# Tuning a minibinder against a VapC toxin

The target is a VapC family toxin from a type II toxin-antitoxin system of Halobacteriales, or possibly one domain of it.

Target sequence: MTRTVVDTSALIALLYPDDRHNRRAVSLLQAAAADGAISINPVVYAELAADPYFESHEQLDAFLDDTGIGIEELPHDALFHAGEAFQTYLDRRGDGLQCGECGHQTTYECGGCGAPVTARQHVPADFLIGAHAETADELVTFDRGFYRDYFDVECRTVRE

Starting minibinder, 75 residues: GREEGIRRTLEILEELEESGEITSAQAEELREAFRDFVENPGEATEHSNRFLILLVFRVPDEDVVEEIMRYVAEI

The predicted pose of the binder on its target:
């Protein structure tokens, strides 16, 4: 039985029939469900809860029940590894800020106090998802490059 | 059209139940969700999409799921 971890964006694509990735999400998740168990970690639950699709935890819980998707906590070594992978990412990125539109890195100073504006130093959900996927057999994601750059994971995808 | 899509979807669900590919409980669950879907098309809520989600996770034959989705698209 295959154990599959799913990232937030793949589940969001499933939830919205008009999402341009909806058919890919359906195909990947149906195949994963046929092969075995599908899981998320608690940070993915929180990210799903932030989407307006769900108006309460009861609705999100019902979705997880309907799909058979389980919530798994990560062991301490996986959590620690997520932090290590994030530090590797920070070392590769350097100190600049990256434009979300074109990818250019630059620096800014605060208009109020003059201090350099820095990127947030929180471990992003993607690092927790990648570390979770290393404990499983496969990951369902649309961002294969990121996960393969930082984690030893096998990603499902379909050509379109 | 709409009538053909509804009729054909219900026929396939009945066939799956009769063949044992889905249980009677699963078939009833799918029929209830399908009724809700037909009555609430296009809404971005759990009710409007639950049928499609259950279809993906209850029906083992990918070709059958794809066939149903084609009929559903006409509704």

Every complex described here is a computed model, and every binding outcome is a prediction rather than a measurement.

The binder sits on the target mainly through helix 3. Its I53 lies against target F63, V56 against target V26 and Q30, and F57 among target L14, A33 and T67. Binder R50, L54 and R58 gather around target D66, while binder N49 hydrogen-bonds to the backbone of target L15. From helix 4, E66 forms a salt bridge with target R23, and M69 rests on target V26.

Each candidate is built on the current lead, the best design so far, and compared with it. The starting design is the first lead.

## 1. L54N

Predicted binding with L54N worsens sharply. In helix 3, L54 rests against target D66; with asparagine, the model finds no reliable placement for the binder. Asparagine is more polar and less suited to helices, so it may disturb both the packing and the helix itself.

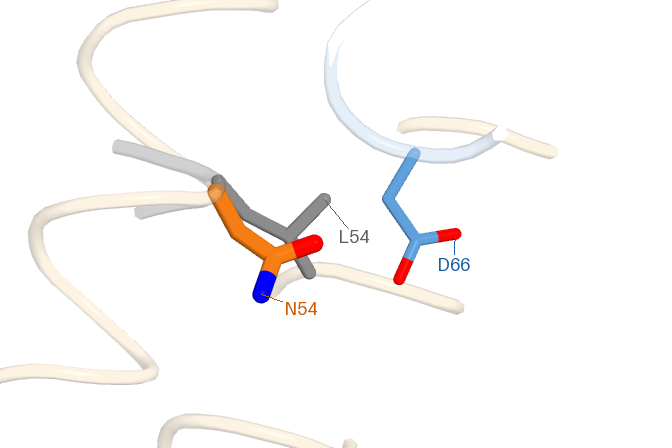
L54N beside target D66, with the old side chain gray, the new one orange and the target blue, as in all close-ups. In every panel, a dashed line is a polar contact in that particular model; the discussion ignores those that don't recur across predictions.

## 2. E62I

Carrying E62I, the binder is predicted to bind far better than the current lead. On helix 4, E62 only grazes target Q30, whereas isoleucine packs against it. Hydrogen bonds also appear from binder N49 to target Y53 and from the binder's P60 backbone to target Q30. Shedding the charge may matter more than the added packing. This candidate becomes the lead.

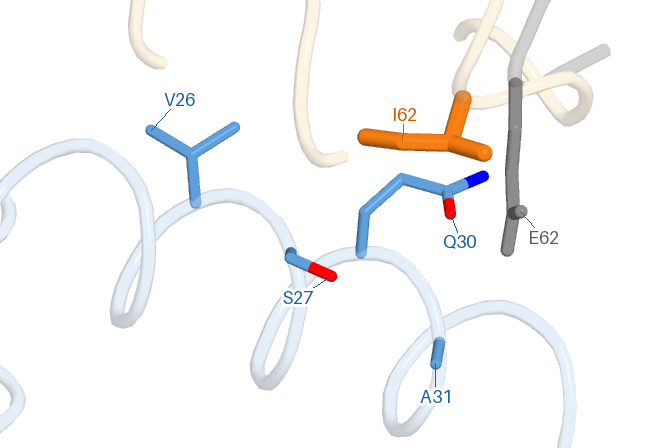
E62I with target V26, S27, Q30 and A31.

## 3. I53M

For I53M, computed affinity shows a steep decline from the current lead. Methionine keeps isoleucine's contact with target F63 and reaches target L14, but binder N49 loses target L15 and P17. The longer side chain may shift how helix 3 sits. I53 stays.

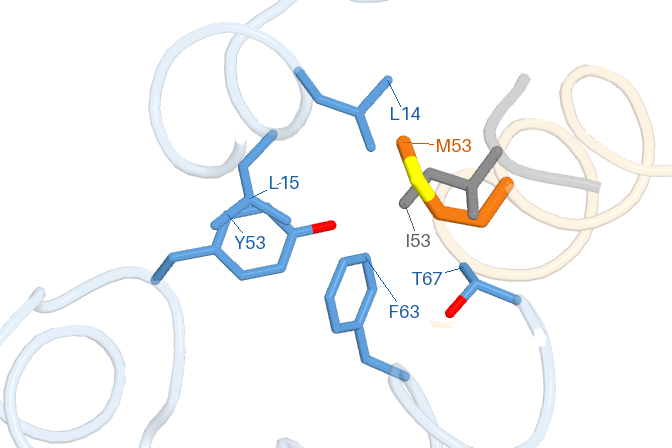
I53M with target L14, L15, Y53, F63 and T67.

## 4. F57A

Swap in F57A and the modelled binding ends up much weaker. The phenyl ring sits among target L14, A33 and T67, and without it no dependable complex emerges. A methyl group probably leaves this largely nonpolar pocket unfilled.

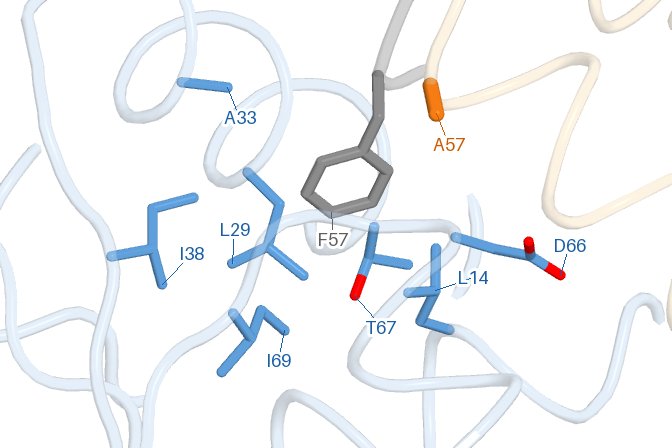
F57A among target L14, L29, A33, I38 and T67.

## 5. F57S

The prediction classes F57S as strongly affinity-reducing. The binder docks differently: serine touches target L14 and hydrogen-bonds to its backbone and to target N22, while the ring's contacts with target A33 and T67 disappear. The new polar bonds apparently cannot replace a filled pocket.

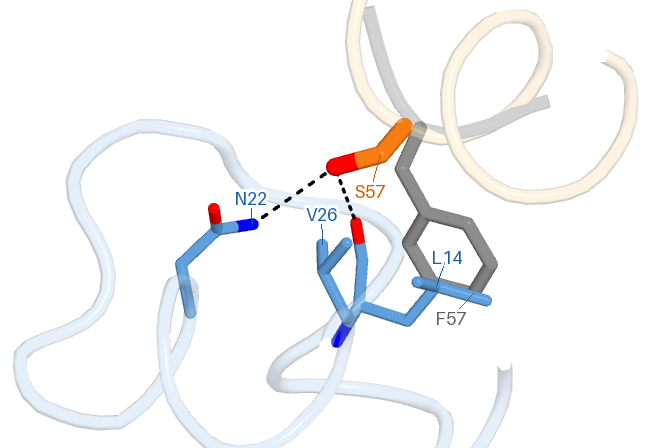
F57S near target L14, N22 and V26, with the old binder laid onto the new pose.

## 6. V59H

V59H leaves the binder's predicted hold on the target far looser. The backbone of loop residue V59 hydrogen-bonds to target Q30. Histidine instead leans on target A33 and A34 and bonds to the latter's backbone. Binder N49 loses target Y53 and binder M69 loses target V26, suggesting that accommodating the ring unsettles distant contacts.

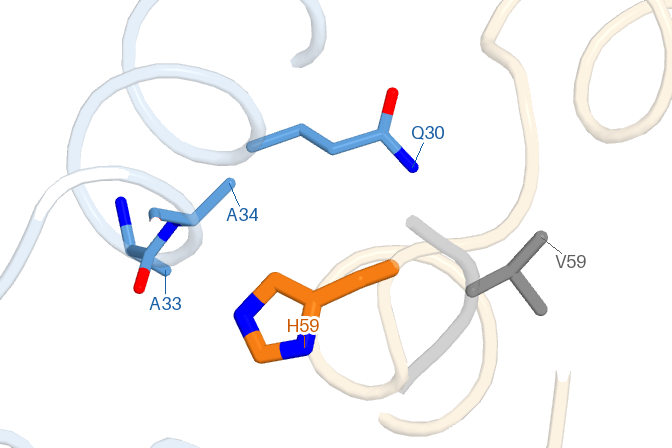
V59H with target Q30, A33 and A34.

## 7. V56H

Modelled binding with V56H worsens greatly. In the current lead, this helix 3 valine nestles among target V26, L29 and Q30. Histidine packs only against V26 and makes a backbone hydrogen bond to Q30, while binder V59, P60 and I62 all lose that glutamine. The site seems too snug for a polar ring.

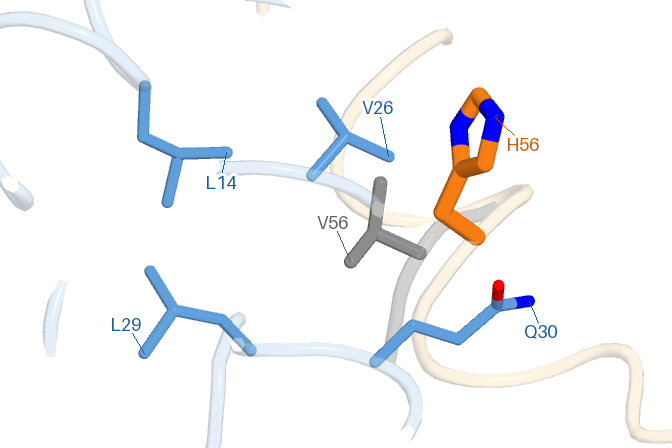
V56H among target L14, V26, L29 and Q30.

## 8. M69R

Carrying M69R, the binder is essentially unchanged in predicted binding. On helix 4, methionine's packing against target R23 and V26 gives way to a hydrogen bond from arginine to target N22. The exchange may simply balance out, and the lead keeps M69.

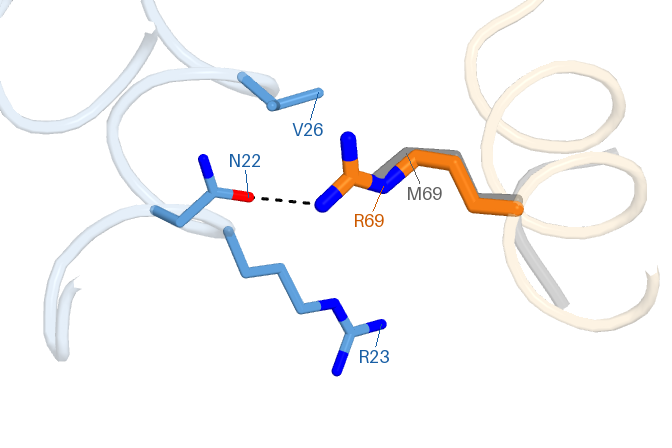
M69R with target N22, R23 and V26.

## 9. F57Y

For F57Y, expected affinity falls far below that of the current lead. Tyrosine adds just a hydroxyl to the ring lodged among target L14, A33 and T67, yet the binder can no longer be placed with confidence. The pocket may lack room or a bonding partner for that group.

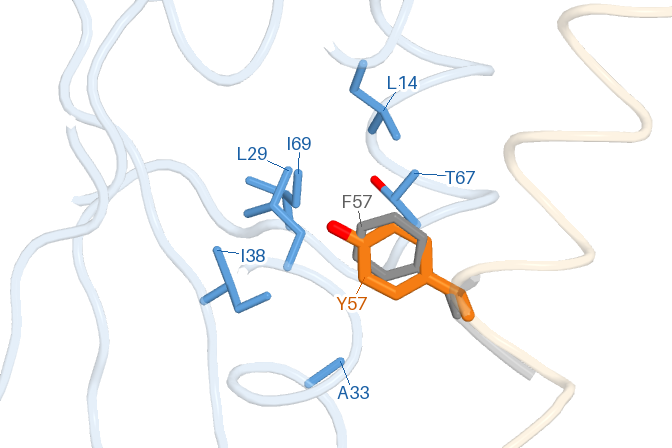
F57Y among target L14, L29, A33, I38 and T67.

## 10. R50H and M69Y

Swap in R50H and M69Y and the result is a weaker predicted binder. The salt bridge from R50 to target D66 dwindles to a glancing histidine contact. Tyrosine keeps methionine's contact with target V26 but not with target R23. The lost charge pair is a plausible cause, although neither substitution is tested alone.

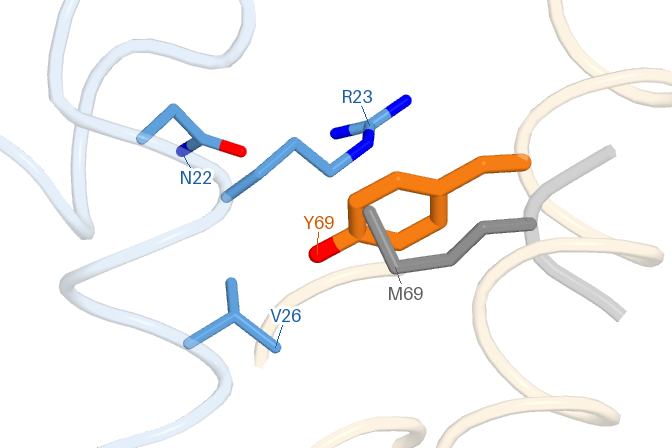
M69Y with target N22, R23 and V26.

## 11. V59E

V59E comes out roughly affinity-neutral in the prediction. Like valine, glutamate hydrogen-bonds to target Q30 through its backbone. This loop position appears to accept a different side chain provided that bond survives. The lead keeps V59.

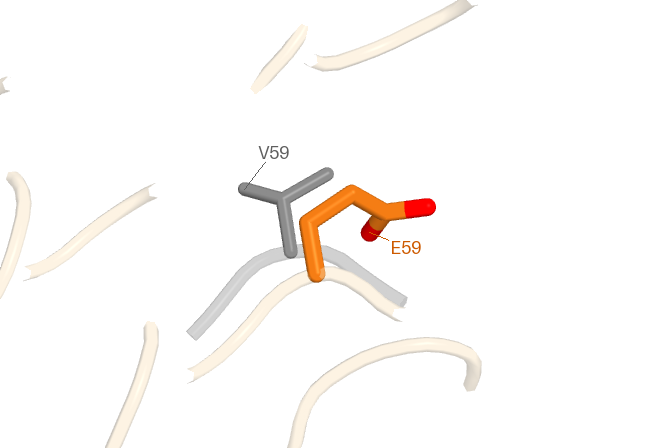
V59E, with no target residue close enough to be drawn.

## 12. F57M

F57M leaves the computed grip on the target much looser. Phenylalanine's fit against target L14, A33 and T67 gives way to an uncertain binding mode. Methionine is nonpolar but flexible, which suggests that the pocket needs the ring's flat, rigid shape as well as its hydrophobicity.

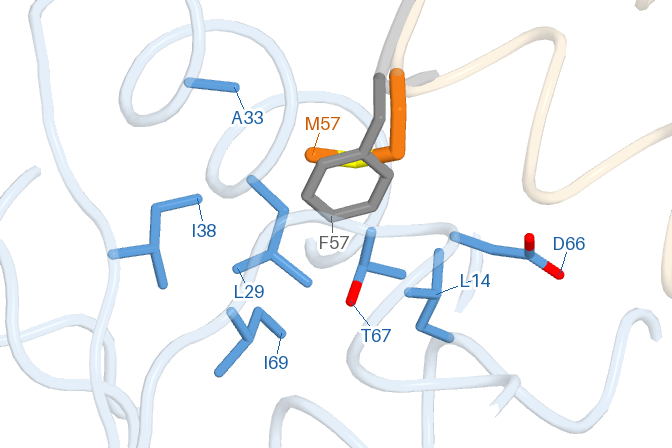
F57M among target L14, L29, A33, I38 and T67.

## 13. L52R

Predicted binding with L52R improves. In helix 3, leucine only brushes target P17; arginine lies against it and hydrogen-bonds to the backbone of target L14. A long side chain tipped with donors seems well suited to reaching an exposed carbonyl. Although binder V56 and I62 give up their packing against target Q30, I62 now meets target V26. L52R joins E62I in the lead.

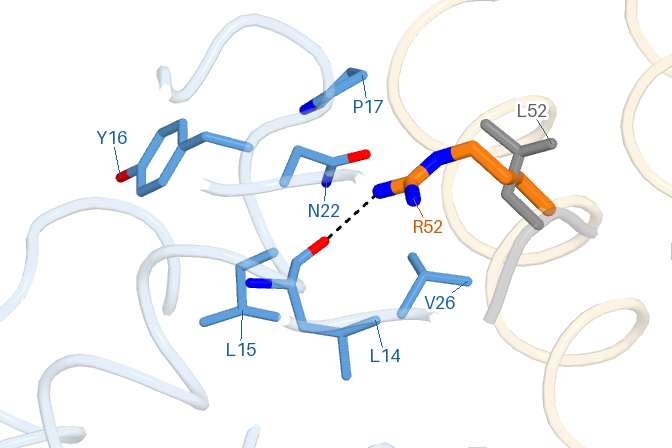
L52R with target L14, L15, Y16, P17 and N22.

## 14. R52H

Carrying R52H, the binder is predicted to bind less well than the current lead. Histidine still touches target P17 but loses the bond to the target's L14 backbone, probably because it is too short. Binder N49 also loses its hydrogen bonds to target L15 and Y53.

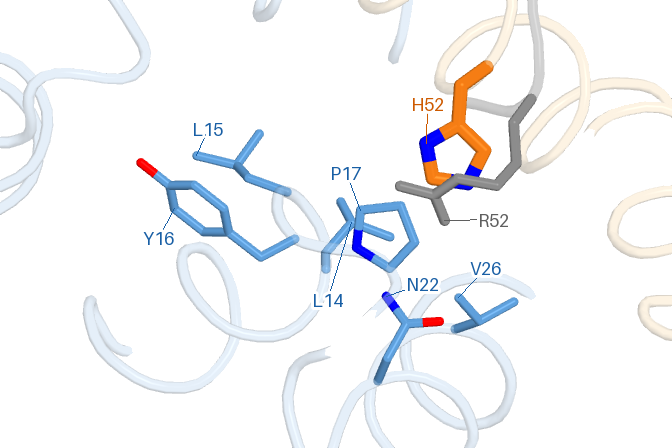
R52H with target L14, L15, Y16, P17 and N22.

## 15. I62N

For I62N, modelled affinity shows no real departure from the current lead. Isoleucine packs against target V26, whereas asparagine merely skims target V26 and Q30. Nonpolar packing here thus looks dispensable, hinting that E62I helps chiefly by removing glutamate. I62 stays.

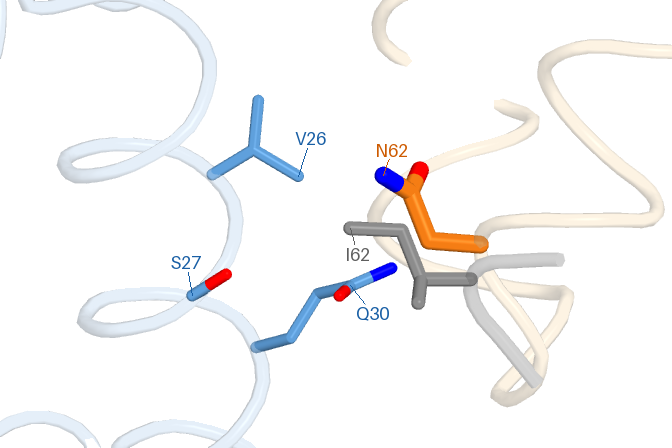
I62N with target V26, S27 and Q30.

## 16. R52Y and I53T

Swap in R52Y and I53T and the candidate is expected to bind much like the current lead. Tyrosine keeps arginine's bond to the target's L14 backbone and its contact with target P17, and also engages target L15 and N22. Threonine, β-branched like isoleucine, still meets target F63. Both substitutions may be tolerated, or their effects may cancel. Neither is carried forward.

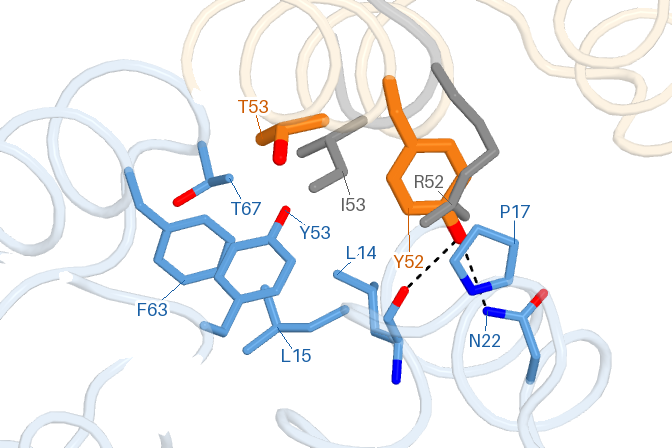
R52Y and I53T with target L14, L15, P17, N22 and F63.

## 17. F57D

F57D is predicted to be severely affinity-reducing. With aspartate replacing the ring among target L14, A33 and T67, the model offers no trustworthy arrangement. Burying a carboxylate there would probably strip away its water without supplying a countercharge.

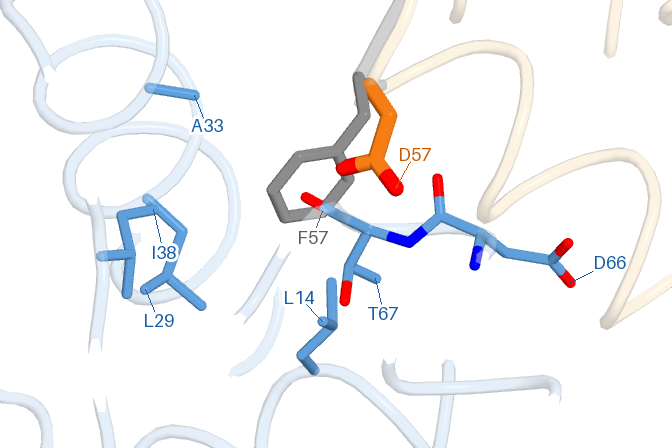
F57D laid onto the earlier design's pose, among target L14, L29, A33, I38 and T67.

## 18. I62E

I62E leaves the predicted hold looser than the current lead's. The restored glutamate keeps isoleucine's contact with target V26 and adds a salt bridge to target R23 and a hydrogen bond to target S27. These local contacts do not explain the decline, though farther away binder N49 loses its hydrogen bonds to target L15 and Y53.

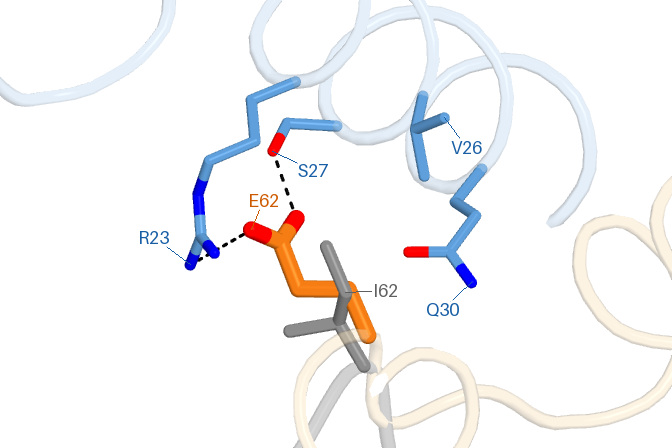
I62E with target R23, V26, S27 and Q30.

## 19. R58H and V65I

Computed binding with R58H and V65I improves. On helix 3, R58 bonds to the backbone of target D66, while histidine makes no stable target contact. On helix 4, isoleucine only grazes target Q30, as valine does. Neither site explains the gain, and neither substitution can be credited alone.

Helix 3 may settle differently: binder E46, N49 and R50 gain packing against target Q59, Y53 and D66, respectively, although N49 loses its hydrogen bonds. Both substitutions enter the lead.

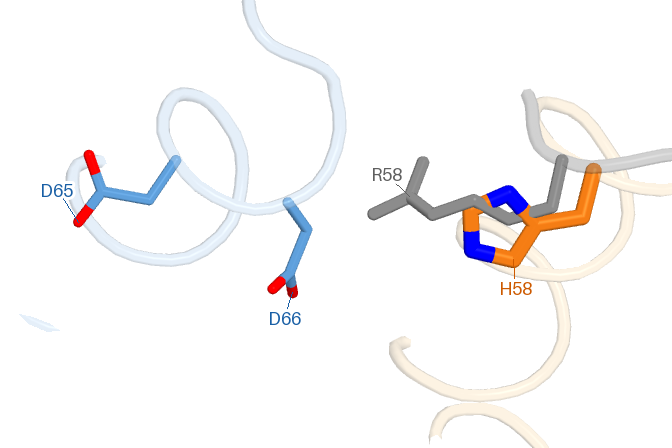
R58H with target D65 and D66.

## What this target wants from a binder

The best design carries L52R, R58H, E62I and V65I. It is predicted to bind far better than the start, and its interface is modelled with confidence.

Final sequence: GREEGIRRTLEILEELEESGEITSAQAEELREAFRDFVENPGEATEHSNRFRILLVFHVPDIDVIEEIMRYVAEI

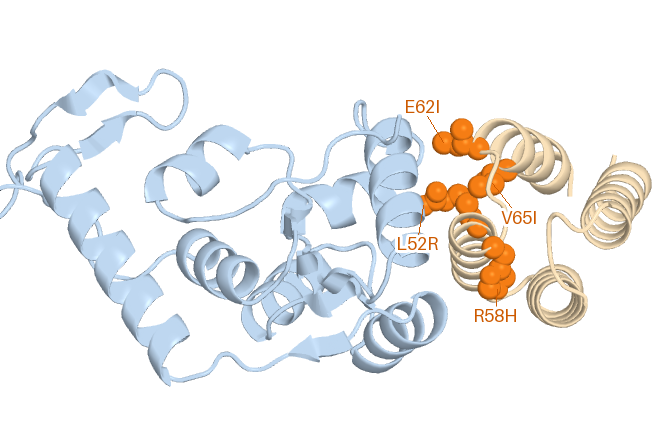
The final complex, with the target pale blue, the binder pale orange and the side chains that differ from the start as orange spheres.

The predictions favor a closely fitted nonpolar face on binder helix 3. Position 57 calls for phenylalanine against target L14, A33 and T67; small, charged and flexible replacements all fare much worse, as does tyrosine. Around it, the models prefer valine to histidine at 56, leucine to asparagine at 54, and isoleucine to methionine at 53.

At the rim, they favor a side chain at binder position 52 long enough to donate a hydrogen bond to the target's L14 backbone: arginine, or possibly tyrosine. The salt bridge from binder R50 to target D66 seems worth keeping, though the evidence comes from a paired substitution. Loop position 59 accepts valine or glutamate, which preserve the backbone bond to target Q30, but histidine is best avoided.

On helix 4, binder D63 and E66 pair with target R23 in the final model, yet position 62 is predicted to do better with uncharged isoleucine or asparagine than with glutamate. Position 69 accepts methionine or arginine, and H58 and I65 are supported only as a pair. Throughout, the predictions favor a good fit across the whole interface over extra contacts at any one residue.